# Reading a minibinder interface on a gamma-2-syntrophin-like protein

How can a small helical protein cover an oily surface while also satisfying the polar groups around it? That is the problem posed by this site on a gamma-2-syntrophin-like protein from Euteleostomi, where nonpolar side chains lie beside serines, charged residues and exposed backbone. The binder is a 77-residue minibinder. All structures and binding changes here come from a computational model that evaluates predicted interfaces, and none is measured.

Target sequence: MCSWQGEMLCFTVDFALGFTCFDSKTKNVLWRFKFSQLKGSSDDGKTRVKLLFQNLDTKQIETKELEFQDLTVVLHCIHSFIAAKVASVDPVFIDSQSIARKHTYSH

Starting binder: KDEIVERFLEKLRKIARKFSGRETKPYVLAILQLFRLEFLEAIETSENAEEIFEEFIEEAKGFLRFFISFLKRYKKQ

Initially, binder helix 2 lies against target F15, I82 and V86, while helix 3 runs from target F35 and S36 toward D43 and L75. Every mutation is in the binder, and each variant is built on and compared with the best design so far.

## The aromatic face of helix 3

What does F70W/L71I do to the starting design?

Result: Predicted binding is about the same, and neither mutation is kept. The tryptophan retains the phenylalanine's contact with target V49 and trades L75 for V74, while I71 only grazes target L75. The larger ring seems to exchange one nonpolar contact for another.

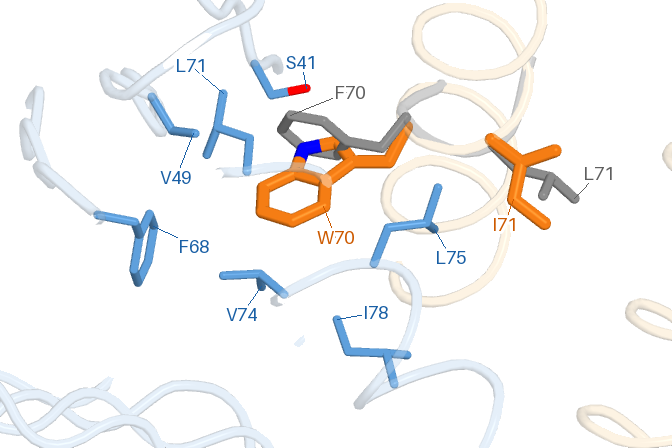
F70W/L71I near target V49, V74 and L75, with old side chains in gray, new ones in orange and target residues in blue. Dashes in these pictures mark polar contacts in a single prediction; only those that persist from model to model count as bonds in the text.

How does F66H fare?

Result: Predicted binding is far weaker, so F66 stays. The phenylalanine nestles among target F19, L38 and L51, whereas the histidine variant cannot be placed reliably. A polar ring probably pays to shed water here without finding hydrogen-bond partners in return.

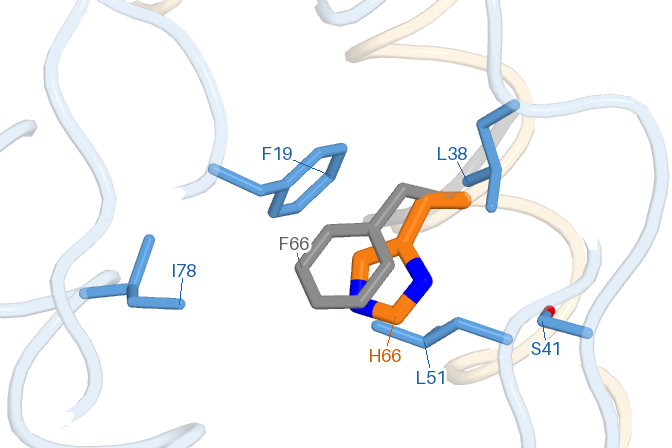
F66H, laid onto the earlier design's pose, with target F19, L38, L51 and I78.

## Around target F15

What happens with L34I/E38M?

Result: Predicted binding is stronger, and this becomes the best design so far. I34 keeps leucine's contacts with target F15 and K85 and adds V89. Where E38 merely brushes target F15, M38 rests against both F15 and A16. A flexible, uncharged chain plausibly suits this oily patch better than a carboxylate, though either mutation could supply the gain.

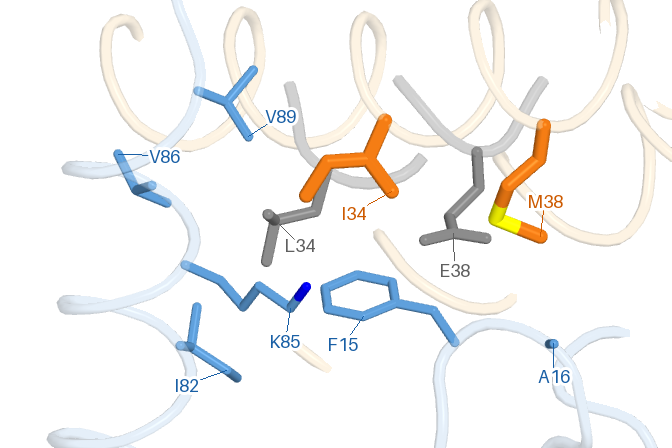
L34I/E38M beside target F15, A16, K85 and V89.

What is the effect of E58L/F63V?

Result: The model predicts much weaker binding, and the pair is dropped. Position 58 only skims target S36 with either residue. F63 spans target F15, F35 and I82, but valine no longer reaches I82, and binder R73 loses its hydrogen bonds to target S41. An underfilled space at 63 is a likely, though unisolated, cause.

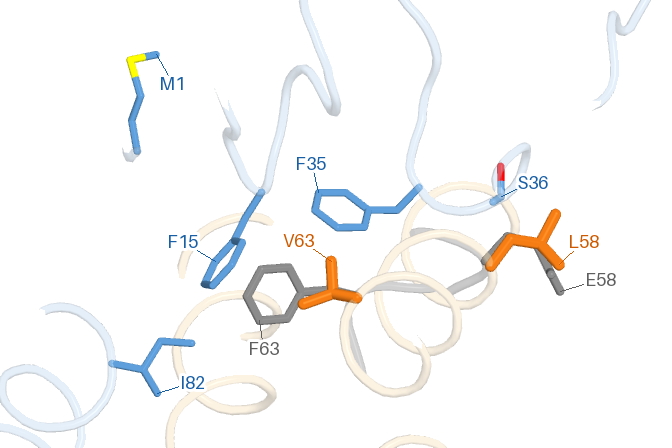
E58L/F63V with target F15, F35, S36 and I82.

## The C-terminal end of helix 3

Which way does F70I move predicted binding?

Result: It becomes stronger, and I70 is carried forward. F70 by now touches target L75, I78 and H79, while isoleucine touches only I78. However, binder F66 gains contacts with target F35 and I78. The compact side chain may let its neighbour settle better, an opening that the earlier tryptophan would not offer.

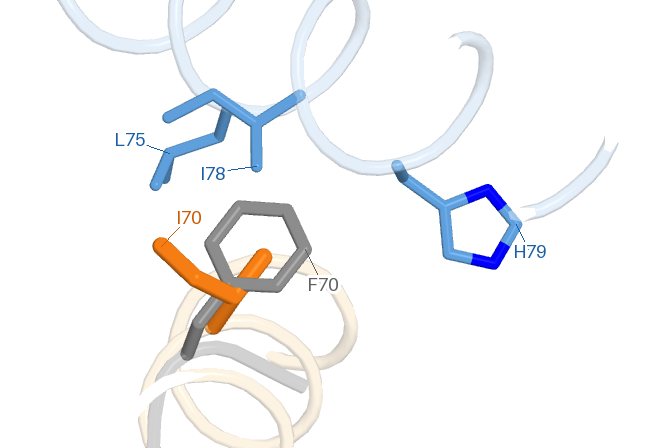
F70I next to target L75, I78 and H79.

What follows from Y74L/K76S?

Result: Stronger binding is predicted, and both mutations join the best design so far. L74 lies against target L75, H76 and H79, as tyrosine does, but gives up a hydrogen bond to H76. Neither residue at binder position 76 makes lasting contact. Farther away, binder L9 and R13 gain contacts with the target loop at F93 and I94. The binder may sit differently, but the local contacts do not explain the gain.

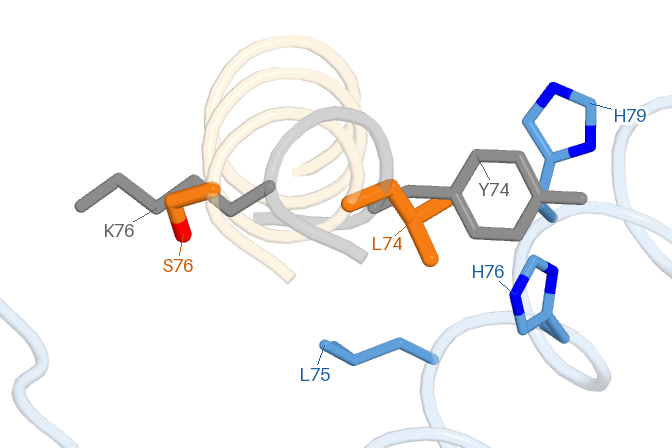
Y74L/K76S with target L75, H76 and H79.

How does the interface respond to F63W/R73Q?

Result: Predicted binding weakens sharply, so the variant is set aside. W63 keeps the phenylalanine's partners and adds target V13. R73 forms a salt bridge with target D43 and hydrogen-bonds to the side chain and backbone of S41, whereas glutamine engages only D43, through a hydrogen bond. Lost charge and reach may be costly, as may the extra bulk at 63.

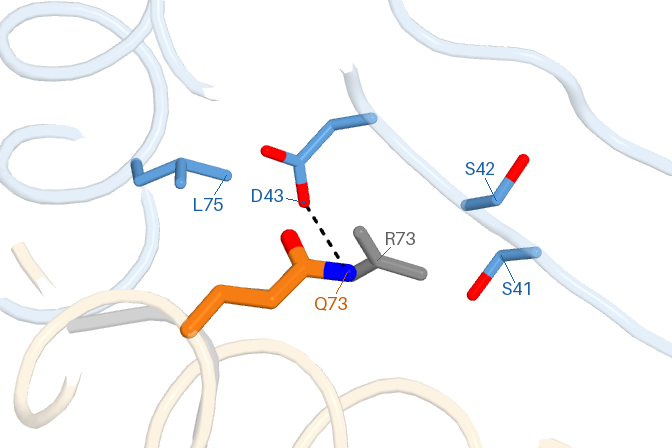
R73Q with target S41, S42, D43 and L75.

## The F15 patch and its polar border

What does I34V/M38Y change?

Result: Predicted binding is weaker, and I34 and M38 remain. V34 still meets target F15, K85 and V89, and Y38 still meets F15 and A16. The unchanged partners leave the decline unexplained, although a shorter chain and a rigid ring might fit them less snugly.

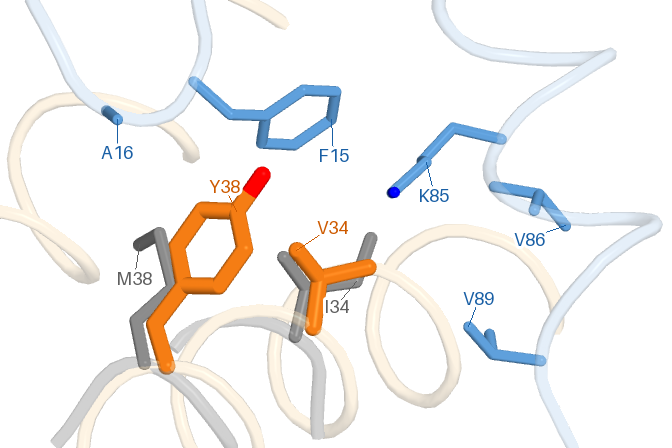
I34V/M38Y against target F15, A16, K85 and V89.

What comes of E59G?

Result: This variant has far weaker predicted binding and is discarded. E59 hydrogen-bonds to the backbone of target F35 and S36 and to the S36 side chain, and it leans against K34. Glycine makes only glancing contact. The loss probably reflects those missing bonds, perhaps compounded by glycine's tendency to loosen a helix.

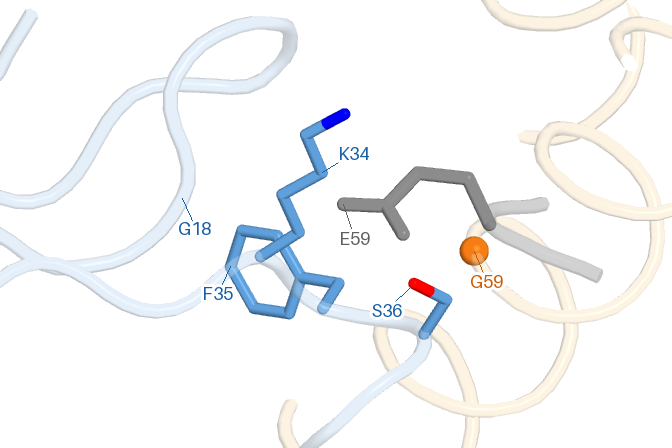
E59G near target K34, F35 and S36.

Where does F35Y/S69R leave the design?

Result: Predicted binding is essentially unchanged, and the best design so far stands. Binder Y35 preserves the ring contact with target F15, while R69 reaches target G40, which serine does not. Binder R13 loses its hydrogen bond to the backbone of target F93, suggesting that this bond is dispensable.

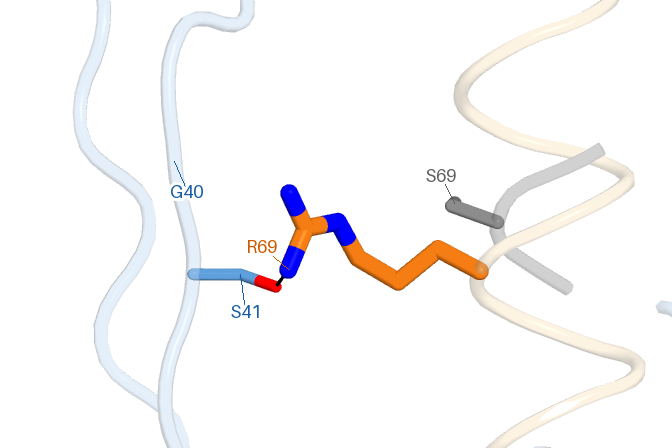
S69R beside target G40 and S41.

## The target's H79 helix and the loop beyond

How does Y27R/F35L compare?

Result: Much weaker predicted binding rules out this pair. Y27 covers target A83 and V86, whereas arginine leaves them and hydrogen-bonds to H79. L35 still touches target F15, but the binder shifts, and its L9 and L12 come away from the target loop. The new polar bond apparently cannot make up for the lost nonpolar coverage.

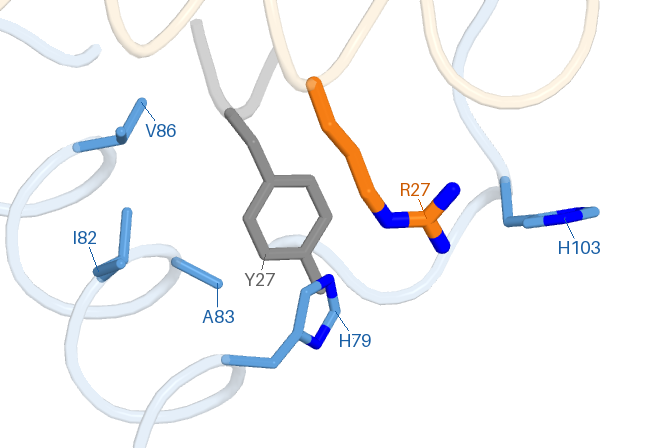
Y27R with target H79, A83 and V86.

What happens with F67S/L74S?

Result: Predicted binding is far weaker, and neither serine is retained. S67 still touches target I82. S74 hydrogen-bonds to the backbone of target L75 and stays against H79, but loses leucine's snug contact with L75 and H76. These small polar side chains probably bury too little oily surface.

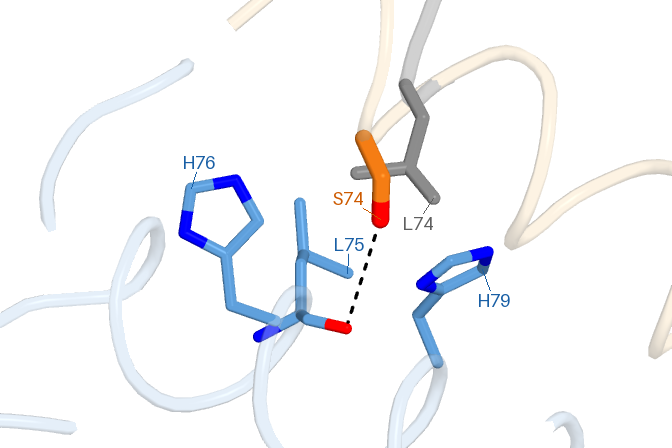
L74S with target L75, H76 and H79.

What does the model make of Y27F/F67M?

Result: It predicts far weaker binding, so the best design so far is unchanged. F27 moves from target A83 and V86 to I82, while M67 keeps I82 and adds I78. Binder L9 and R13 lose contacts with the target loop. Both replacements are nonpolar, and the contacts do not clearly account for so large a decline.

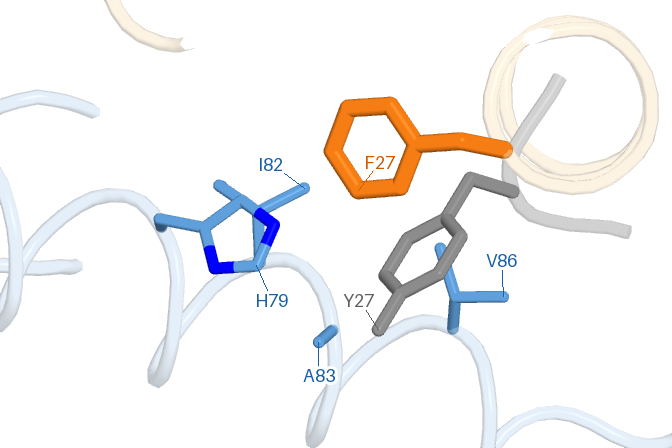
Y27F near target I82, A83 and V86.

How does L29A/A30L affect the complex?

Result: Binding is predicted to be weaker, and the pair is not adopted. Alanine at 29 gives up leucine's contacts with target P91, I94 and D95. L30 adds target K85 to the existing V86 contact, and the binder changes position. Extra bulk at 30 may displace it, or the lost loop contacts may matter.

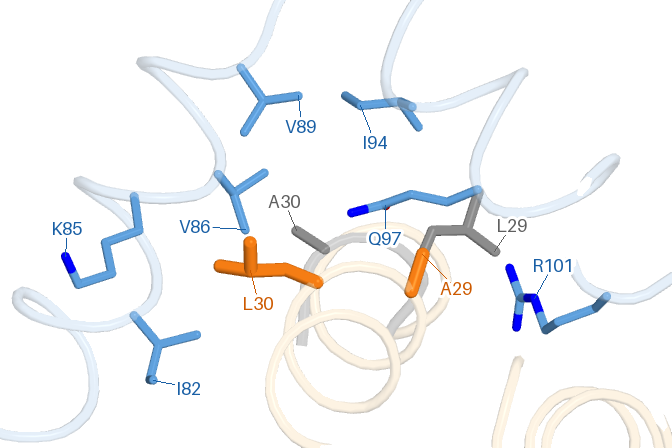
L29A/A30L with target K85, V86 and I94.

And what does L29E do alone?

Result: Predicted binding holds about level, and L29 stays. Glutamate only brushes target P91 and F93, in place of leucine's fuller contact with P91, I94 and D95. That contact therefore seems optional, which points toward A30L as the likelier problem in the previous variant without proving it.

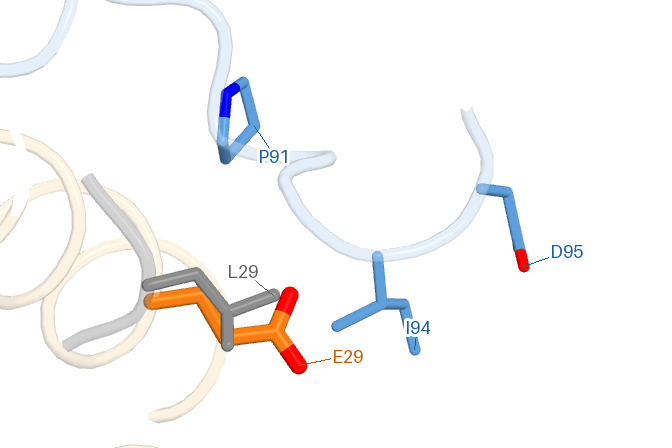
L29E beside target P91, I94 and D95.

What is the outcome of F35L/L74I?

Result: Predicted binding is much weaker, and both mutations are dropped. I74 retains target L75, H76 and H79, but L35 loses steady contact with target F15. Both variants containing F35L fare badly, while the one containing F35Y holds level. This hints that binder position 35 needs a ring, although it is never changed alone.

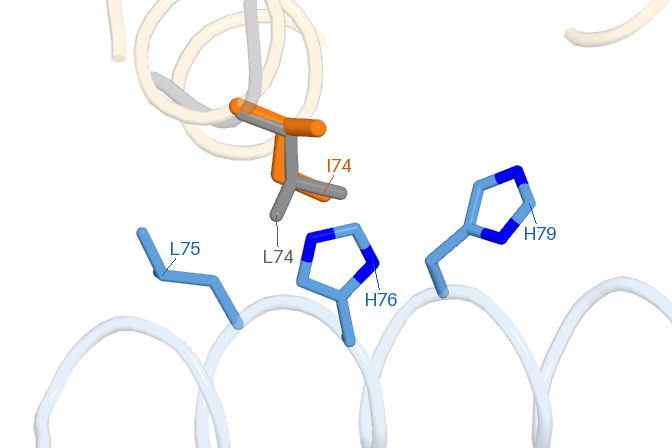
L74I with target L75, H76 and H79.

## Binder position 63 and its helix

What does F63W/R73H bring?

Result: The prediction is for far weaker binding, so F63 and R73 remain. W63 meets the same target F15, F35 and I82 as phenylalanine. H73 touches only target L75, losing the D43 salt bridge and the S41 hydrogen bonds. This echoes R73Q, but both variants include F63W, so the two positions' effects cannot be separated.

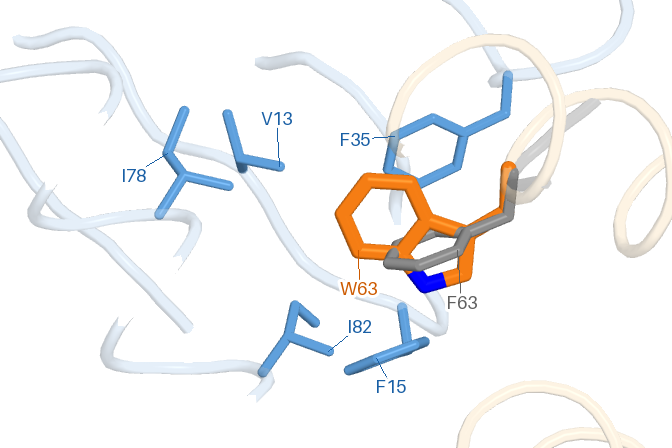
F63W among target F15, F35 and I82.

How does G62D/F63Y fare?

Result: Predicted binding is far weaker, and the variant is not kept. Before the change, G62 sits lightly against target F35 and S36, and F63 contacts F15, F35 and I82. Afterward, the model finds no dependable arrangement. Aspartate may crowd the target, or tyrosine may bury an unpaired hydroxyl.

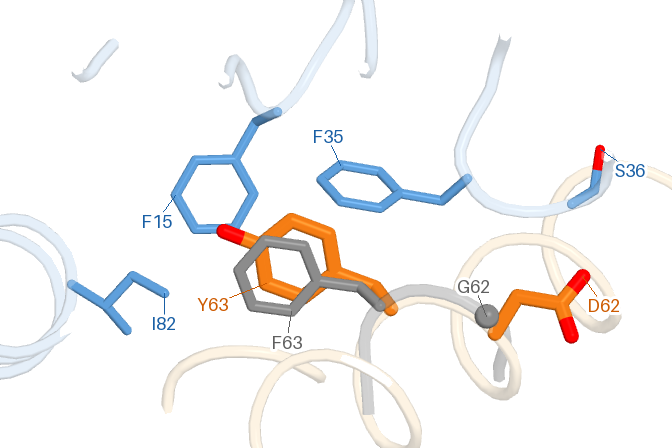
G62D/F63Y with target F15, F35, S36 and I82.

## The whole interface

The best design overall carries L34I/E38M/F70I/Y74L/K76S. Its predicted binding is far stronger than that of the start, and its interface is modelled with confidence.

Final binder: KDEIVERFLEKLRKIARKFSGRETKPYVLAILQIFRLMFLEAIETSENAEEIFEEFIEEAKGFLRFFISILKRLKSQ

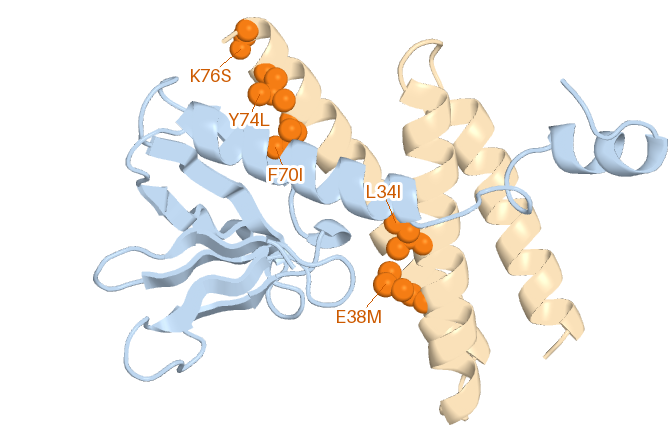
The final complex, with the target in pale blue, the binder in pale orange and side chains that differ from the start as orange spheres.

The predictions favor a closely fitted nonpolar centre. Binder F66, the best-supported case, lies among target V13, F19, F35, L38 and I78, with a compact isoleucine beside it at 70. Binder F63, F67 and Y27 and a ring at 35 also appear valuable, though the evidence comes from paired mutations. The same caution applies to I34 and M38 over target F15, and to L74 against target L75, H76 and H79.

At the border, the predictions favor binder E59 hydrogen-bonding to target F35 and S36, and probably R73 engaging target S41 and D43. Binder positions 29 and 69 seem more tolerant.

The model disfavors polar replacements in the oily centre, removal of those border bonds, and probably added bulk at binder positions 30 and 62. An extra contact is no guarantee of stronger predicted binding, so each side chain is best judged by how the whole interface settles around it.